Antibody recognition of an ankyrin repeat protein from Bdellovibrionota

An asparagine near the end of a helix offers its amide to the antibody in this study, amid hydrophobic side chains and scattered acidic ones. It belongs to the target, an ankyrin repeat-containing protein from Bdellovibrionota, possibly one domain of it. Every structure and outcome here is a computed prediction rather than a measurement.

Target: MSAGDWKDLFRAVQENNLPMVKYHVDAAVDLDYQHPEILTTPLVEAIKQGHDEIAIYLINSGASLTVRSELEGLLPLEAAKKWQRQGLKLLILENGGGKKGSSLSRWLDRLLPF

Starting antibody Fv: VH: EVQLVESGGGLVQPGKSLKLSCEASGFTVIFHEMHWVRQAPGRGLESVAYISPLPGETKYADAVKGRFTVSRDNAKNLLFLQMNILKSEDTAMYYCARLHKKKMYWGQGTMVTVSS VL: DIQMTQSPSSLPASLGDRVTINCQASQDISKNLNWYQQKPGKAPKLLIYYASKLKDGVPSRFSGSGSGRDSSFTISSLESEDIGSYYCQQIKELLVTFGPGTKLEIK

Predicted starting complex, target first:
Amino acid sequence: MSAGDWKDLFRAVQENNLPMVKYHVDAAVDLDYQHPEILTTPLVEAIKQGHDEIAIYLINSGASLTVRSELEGLLPLEAAKKWQRQGLKLLILENGGGKKGSSLSRWLDRLLPF
Amino acid sequence: EVQLVESGGGLVQPGKSLKLSCEASGFTVIFHEMHWVRQAPGRGLESVAYISPLPGETKYADAVKGRFTVSRDNAKNLLFLQMNILKSEDTAMYYCARLHKKKMYWGQGTMVTVSS
Amino acid sequence: DIQMTQSPSSLPASLGDRVTINCQASQDISKNLNWYQQKPGKAPKLLIYYASKLKDGVPSRFSGSGSGRDSSFTISSLESEDIGSYYCQQIKELLVTFGPGTKLEIK
Repeated sequence: MSAGDWKDLFRAVQENNLPMVKYHVDAAVDLDYQHPEILTTPLVEAIKQGHDEIAIYLINSGASLTVRSELEGLLPLEAAKKWQRQGLKLLILENGGGKKGSSLSRWLDRLLPF
Repeated sequence: EVQLVESGGGLVQPGKSLKLSCEASGFTVIFHEMHWVRQAPGRGLESVAYISPLPGETKYADAVKGRFTVSRDNAKNLLFLQMNILKSEDTAMYYCARLHKKKMYWGQGTMVTVSS
Repeated sequence: DIQMTQSPSSLPASLGDRVTINCQASQDISKNLNWYQQKPGKAPKLLIYYASKLKDGVPSRFSGSGSGRDSSFTISSLESEDIGSYYCQQIKELLVTFGPGTKLEIK
């Protein structure tokens, strides 16, 4: 897979083109890569753009919930909160998507009742 | 831990209706690909219905199209299969399943017998 | 729909044998193929997903390989608890479809 394939995935996310997103995910494009010219992940972009169906697909396909977007400065959960995507917030929490942190931070998140 | 528990199966006469339920735990049904798969006694596995994550697009096998309807109850985290105009060839164990990260998670099934 | 075939339909084997089951799709499915074991009266149990990935908790004697239209499933050394039926399943397109199954019998 080339860097151009990742940019095609990213464009499909921006354009709300779920079929093309599925195509590139099936081709095993790295979902967590942040291209130096773009500085964000496909997932955080989908959340920012309000493309919920694409965001759900990316999360369910294994996109990291702990990689912080360099451009936005946000984890996926923080992005879902910022752009008021209540359904995505629930899905991210369901998949253990808290703040990226130390091993201790992740253990504490798992132990807290909610 | 993901668990799926089917219920509502039983003995029913041809032409009648039956509604199956699937109770999901460990995940929220509306965000996942959900499937109904059946297996007639002594036979192989056959997909009968599918519902996508939100917005909930559906697809049906030709053998059940127009007779079966899949739906969800978001508040109760349930998946349903409404089976109308049942035929003897609908006799099968019915499984609820979730496809997630290329893995399919199955319930234990509920048996439906369509006989006079 | 993507049609799936399996060979053989019935496979008698002895304990300790290397067992191979083949699966063919009617069109290219890449690695979108899963393998299941089913015991009588039980739900199918996932063994291998995405053609070759071993599900957590499944013994390492089970393996899968292949891509495109042709895939295979192998038990490196057959054990008595491996008796049952084995199914392949494509997950490339909806509706997902299954092979007709292979009944594995131990002498």

Numbering runs sequentially along each chain. Antibody residues are marked heavy or light, and unmarked residues, such as that asparagine, Asn60, are the target's. Each step is made on the running best and compared with it.

Step 1. Heavy Lys102 to Pro, in CDR-H3, comes with light Leu94 to Glu, in CDR-L3. The lysine forms a salt bridge with Asp26, while the leucine has no lasting contact. The pair is predicted to bind worse and is dropped. The antibody cannot be placed reliably; proline removes a charge and constrains the loop, but the two swaps cannot be judged separately here.

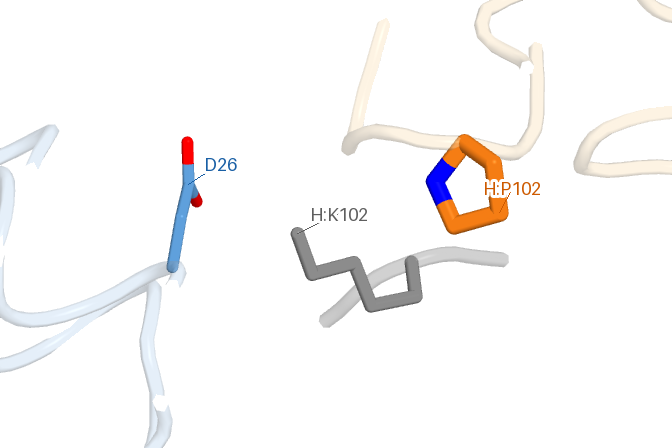
Heavy Lys102 to Pro near Asp26, with the old side chain gray, the new one orange and target residues blue. In every panel, a dashed line is a polar contact in that particular model; a bond that most other predictions lack is treated as absent in the text.

Step 2. Heavy Lys102 to His changes the partner of Asp26 on its own. This comes out behind in the prediction, again with an uncertain pose. Histidine is shorter and mostly neutral, so both replacements suggest that lysine's reach and charge matter here.

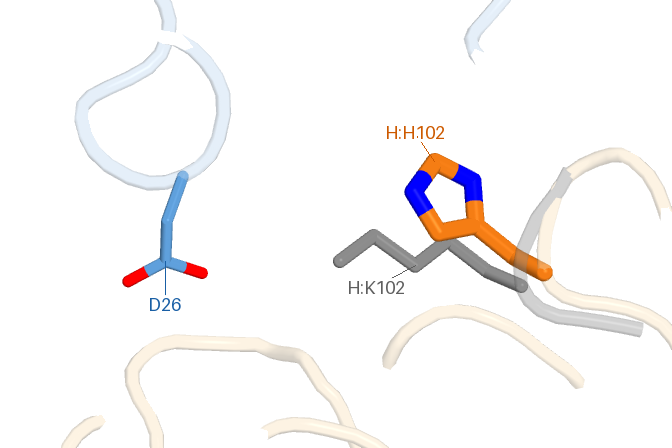
Heavy Lys102 to His, with Asp26.

Step 3. Heavy Lys101 to Arg alters a CDR-H3 residue that only grazes Ile59, Asn60 and Gly62. The variant is predicted to bind better and becomes the running best. Arginine lightly brushes Asn60, Ser61 and Gly62. Its guanidinium could suit the exposed carbonyls at a helix end, but such faint contacts do not explain the gain.

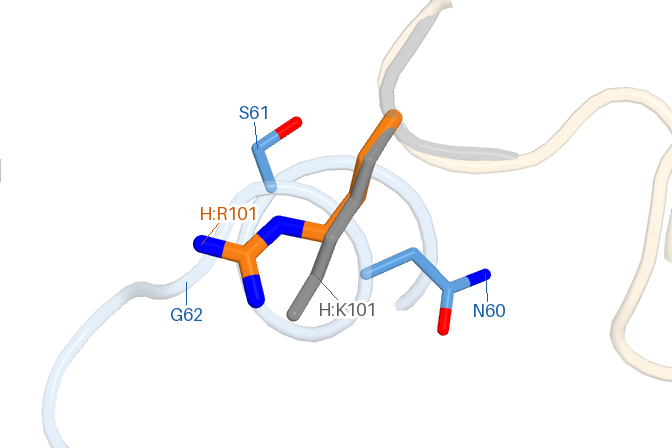
Heavy Lys101 to Arg beside Asn60, Ser61 and Gly62, with the old antibody laid onto the new pose.

Step 4. Heavy Phe31 to Leu, in CDR-H1, is paired with heavy Arg101 to His. The phenylalanine lies against Ile56, Gly87, Leu90 and Leu91, its backbone hydrogen bonding to Asn60, which the arginine brushes. The prediction puts this far behind, with no dependable pose. Leucine may cover too little of the hydrophobic patch, though the histidine could also contribute.

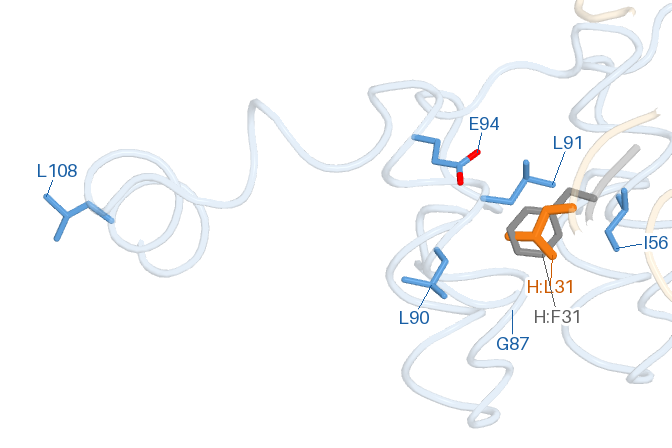
Heavy Phe31 to Leu among Ile56, Gly87, Leu90 and Leu91.

Step 5. The swaps are heavy Thr28 to Asn, in CDR-H1, and heavy Pro53 to Leu, in CDR-H2. Threonine hydrogen bonds to Glu94 through backbone and side chain, and proline rests on Ile56. Together they are predicted to bind far worse. No clear pose emerges, and either altered hydrogen bonding or a loosened CDR-H2 could be responsible.

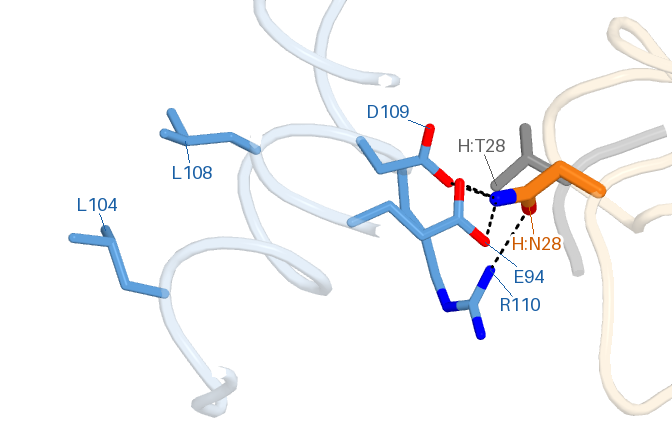
Heavy Thr28 to Asn near Glu94 and Leu104.

Step 6. Heavy Glu33 to Gly removes a CDR-H1 side chain that forms a salt bridge with Lys22 in the running best. The variant falls far behind in the prediction, and its position on the target is unresolved. Losing the carboxylate probably costs a polar anchor, and glycine may also slacken the loop.

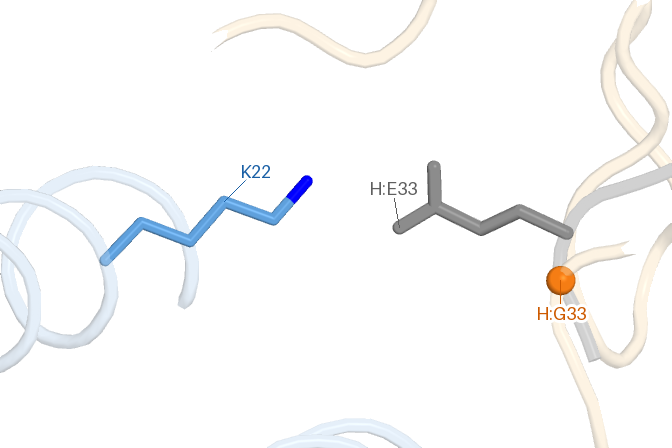
Heavy Glu33 to Gly, with Lys22.

Step 7. Heavy Thr28 to Tyr joins heavy His100 to Gln, in CDR-H3. The threonine bonds to Glu94, and the histidine leans on Asn60. The prediction is about level, so the running best stands. Tyrosine keeps the backbone bond and lies against Glu94 and Leu104, while glutamine only skims Asn60 and Asn95. Heavy Phe27 gains contact with Glu94, and heavy Leu54 with Phe114. Added packing may offset the lost side-chain bond and looser hold on Asn60.

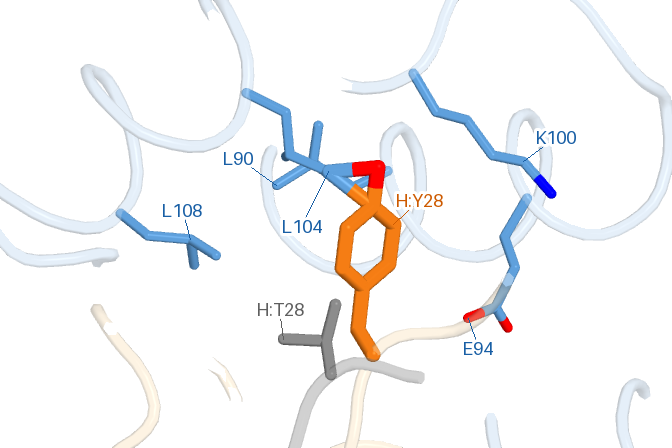
Heavy Thr28 to Tyr beside Glu94 and Leu104.

Step 8. Heavy His100 to Met and heavy Arg101 to His replace the residues that respectively press on and brush Asn60. This design is predicted to bind worse and is set aside. Methionine hardly meets Asn60 and Asn95, yet the new histidine hydrogen bonds to the backbone of Ile59 and Asn60 and fits against Asn60, Ser61 and Gly62. The lost ring at heavy 100 or charge at heavy 101 may outweigh those additions.

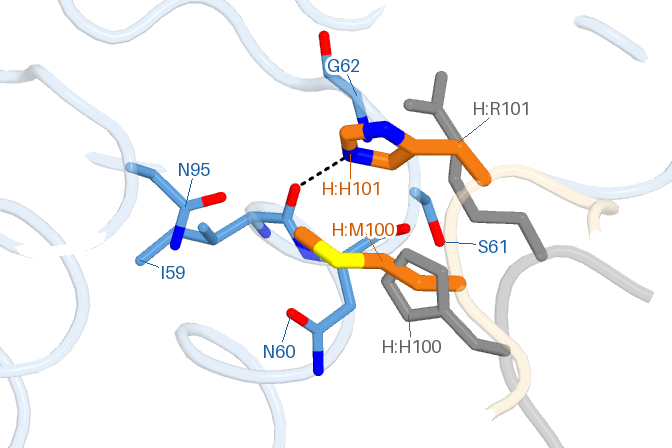
Heavy His100 to Met and heavy Arg101 to His near Ile59, Asn60, Gly62 and Asn95.

Step 9. Heavy Thr28 to Asp and heavy Phe31 to Tyr change a partner of Glu94 and the ring on the hydrophobic patch. The result is far behind in the prediction, without a trustworthy pose. Aspartate would bring like charge toward Glu94, and tyrosine a hydroxyl toward nonpolar surface; either might be costly.

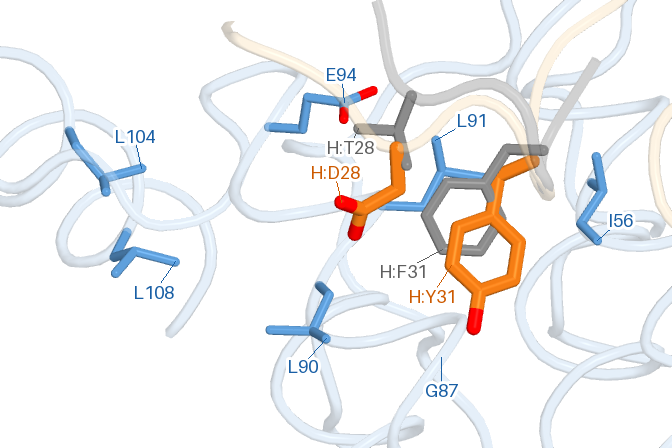
Heavy Thr28 to Asp and heavy Phe31 to Tyr near Ile56, Leu91 and Glu94.

Step 10. Heavy Glu33 to Asp shortens the partner of Lys22, while heavy Lys103 to Pro replaces a CDR-H3 residue with no regular target contact. The variant is predicted to bind far worse, and its placement is doubtful. As with glycine, heavy 33 may lack the necessary reach, although proline could separately distort CDR-H3.

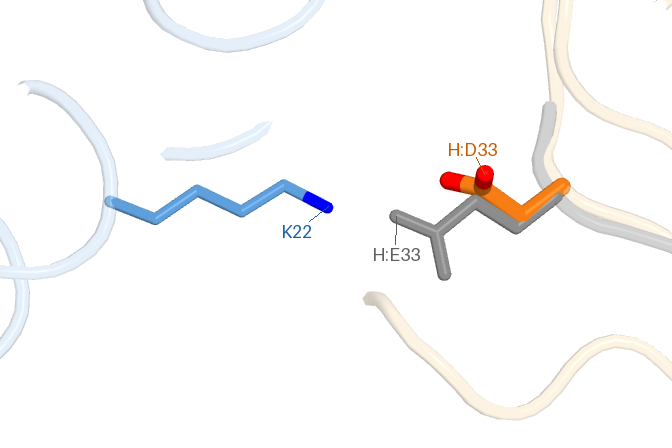
Heavy Glu33 to Asp near Lys22, with the variant laid onto the earlier pose.

Step 11. Heavy Pro55 to Lys, in CDR-H2, accompanies light Leu94 to Glu. The proline touches Glu53, and the leucine has no persistent partner. This pair comes out ahead in the prediction, and both swaps enter the running best. Lysine keeps the contact with Glu53 and adds a salt bridge, while the glutamate pairs with Lys22. Heavy Arg101 settles against Gly62 and gains a backbone bond to Asn60, and heavy Glu57 no longer sits near the like-charged Glu53. Better charge matching is the likely reason, though neither swap is isolated.

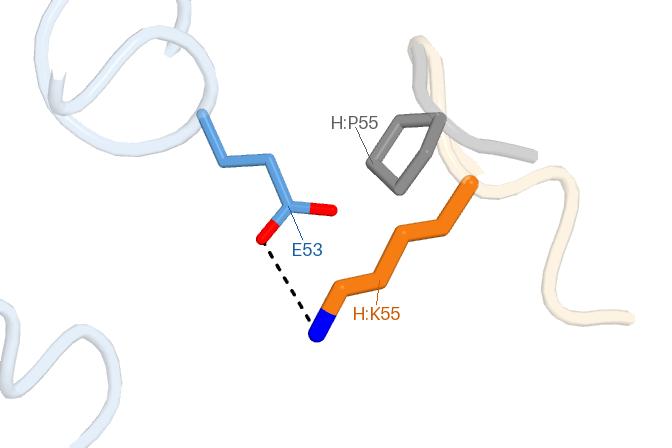
Heavy Pro55 to Lys, with Glu53.

Step 12. Heavy Pro53 to Arg replaces the small ring resting on Ile56. Binding is predicted to be far worse, and no reliable complex results. Together with the leucine variant, this suggests that the position needs compactness or proline's hold on the loop.

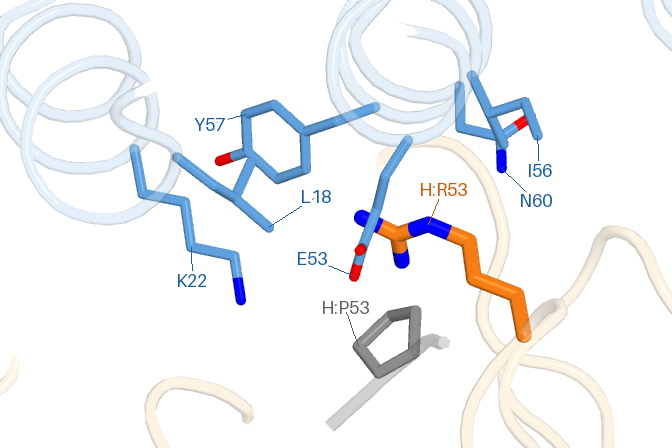
Heavy Pro53 to Arg near Glu53, Ile56, Tyr57 and Asn60.

Step 13. Heavy Phe31 to Ser is combined with heavy Arg101 to Met. The ring covers Ile56, Gly87 and Leu91; the arginine bonds to the backbone of Ile59 and Asn60 and lies along Gly62. The prediction places the pair far behind and leaves the pose unsettled. Serine gives up hydrophobic surface and methionine the side-chain hydrogen bond donors, so both may contribute.

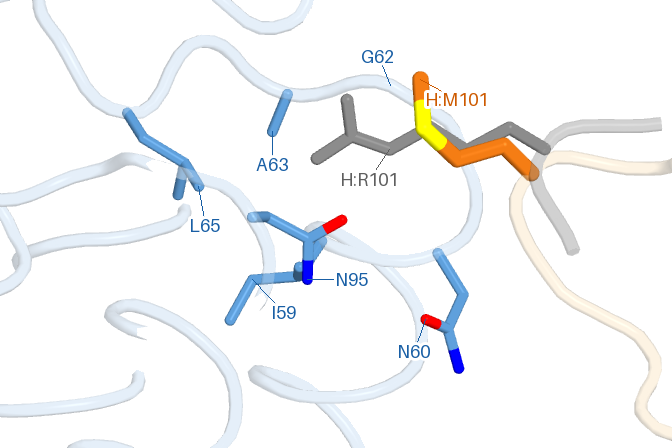
Heavy Arg101 to Met near Ile59, Asn60 and Gly62.

Step 14. Heavy Phe31 to Tyr returns, now with heavy Leu54 to Met in CDR-H2. The phenylalanine sits on the same patch, and the leucine against Glu53. This version is predicted to bind worse and is not kept. Tyrosine retains Gly87, Leu91 and the backbone bond to Asn60 but leaves Ile56, which methionine now touches instead of Glu53. The hydroxyl may fit poorly, although the methionine clouds that reading.

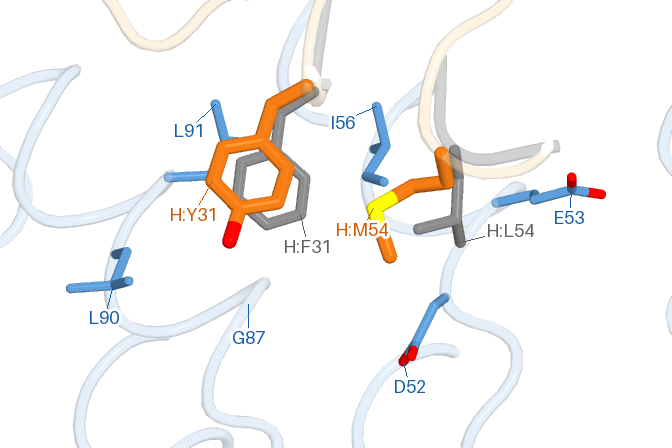
Heavy Phe31 to Tyr and heavy Leu54 to Met among Glu53, Ile56, Gly87 and Leu91.

Step 15. Heavy Phe27 to Leu and heavy Phe31 to Pro remove CDR-H1 rings, the first just reaching Glu94 and the second covering the hydrophobic patch. The design lands far behind in the prediction, with no firm placement. Lost packing and a reshaped loop are both plausible causes.

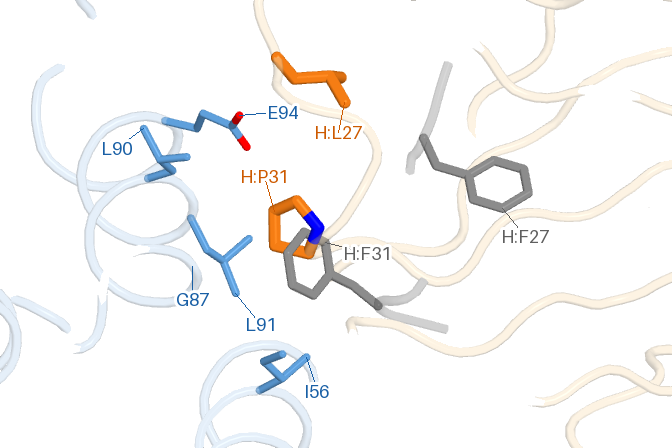
Heavy Phe27 to Leu and heavy Phe31 to Pro near Ile56, Leu91 and Glu94.

Step 16. Heavy His32 to Tyr, in CDR-H1, comes with heavy His100 to Phe. At this stage the first histidine hydrogen bonds to Glu94 and the second to Asn95. The pair is predicted to bind far better and becomes the running best. Tyrosine rests on Leu91 and bonds to both Glu94 and Asn95, while phenylalanine spreads over Ile59, Asn60 and Asn95. Heavy Glu33 gains a bond to Asn60 and heavy Leu54 reaches Asp52, though heavy Phe31 gives up Ile56 and its bond to Asn60. The larger rings probably fill the space between the helices more fully, but their shares cannot be separated.

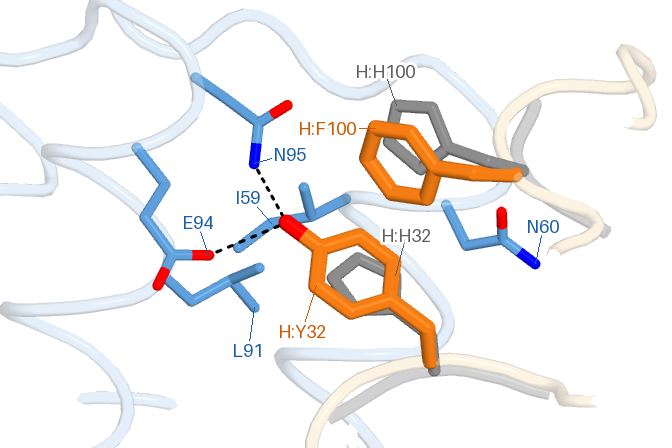
Heavy His32 to Tyr and heavy His100 to Phe with Ile59, Asn60, Leu91, Glu94 and Asn95.

Step 17. Heavy Leu99 to Asp alters a CDR-H3 residue in marginal contact with Asn60. It comes out behind in the prediction. That contact stays marginal and offers no explanation; the leucine may instead support the antibody's own loop.

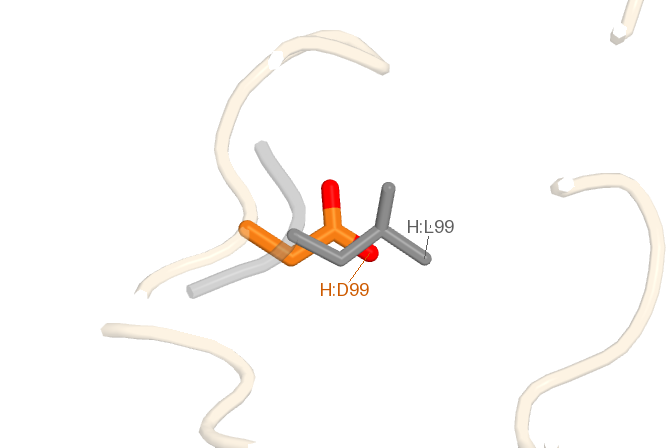
Heavy Leu99 to Asp, with no target residue close enough to draw.

Step 18. Heavy Phe27 to Pro is paired with light Tyr50 to Asp, in CDR-L2. The phenylalanine grazes Glu94, and the tyrosine lies against Phe114. The variant is predicted to bind far worse and is discarded. Proline presses against Glu94 and heavy Phe31 regains Ile56, but heavy Thr28 loses its backbone bond to Glu94 and the aspartate makes no lasting contact. A bent CDR-H1, lost aromatic packing or both may be the cause.

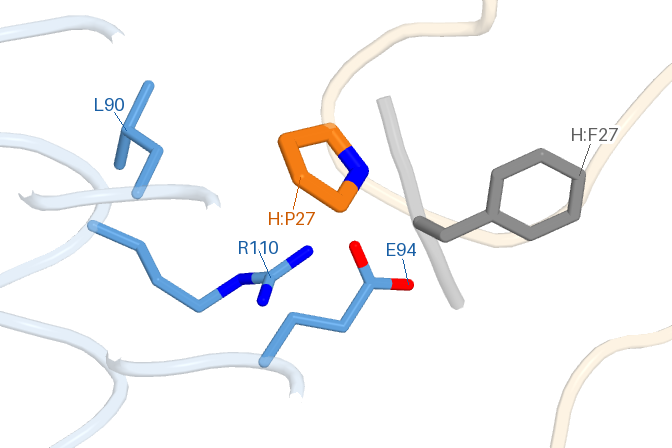
Heavy Phe27 to Pro near Leu90, Glu94 and Arg110, with the old antibody laid onto the new pose.

The best design overall is that of step 16, carrying heavy Tyr32, Lys55, Phe100 and Arg101 and light Glu94. It is predicted to bind far better than the start, with a confidently modelled interface.

Final design: VH: EVQLVESGGGLVQPGKSLKLSCEASGFTVIFYEMHWVRQAPGRGLESVAYISPLKGETKYADAVKGRFTVSRDNAKNLLFLQMNILKSEDTAMYYCARLFRKKMYWGQGTMVTVSS VL: DIQMTQSPSSLPASLGDRVTINCQASQDISKNLNWYQQKPGKAPKLLIYYASKLKDGVPSRFSGSGSGRDSSFTISSLESEDIGSYYCQQIKEELVTFGPGTKLEIK

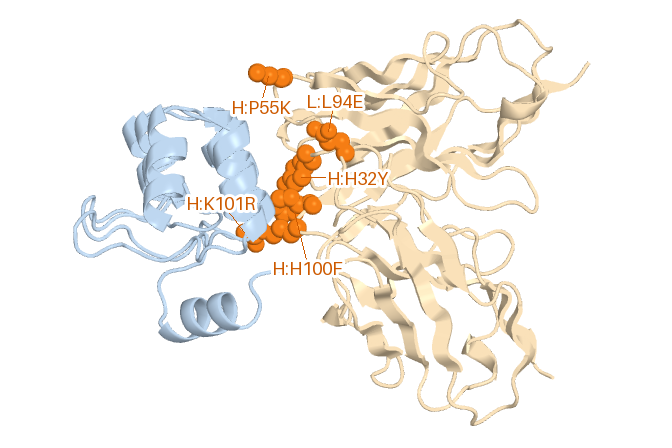
The final complex, with the target pale blue, the antibody pale orange and side chains that differ from the start as orange spheres.

The predictions favor aromatic cover at the center of this site: heavy Phe31 over Gly87, Leu90 and Leu91, heavy Tyr32 bonding to Glu94 and Asn95, and heavy Phe100 across Ile59 and Asn60. Around these, they favor a hydrogen bond donor for Glu94 at heavy 28, glutamate at heavy 33 for Asn60, compact heavy Pro53 on Ile56, and arginine at heavy 101 for the backbone near the helix end.

At the rim, the predictions favor opposite charges, with heavy Lys55 meeting Glu53 and light Lys92 meeting Asp26, and packing around Phe114 by light Tyr49, light Tyr50 and heavy Lys102. The earlier salt bridges to Lys22, and that of heavy Lys102, are absent from the final model, so those pairings are less certain.

The predictions disfavor shortening heavy Glu33, enlarging heavy Pro53, replacing heavy Lys102 or putting an acid at heavy 99. Every variant that replaces heavy Phe31 or adds a proline to CDR-H1 or CDR-H3 also falls behind in the prediction, though always alongside another swap.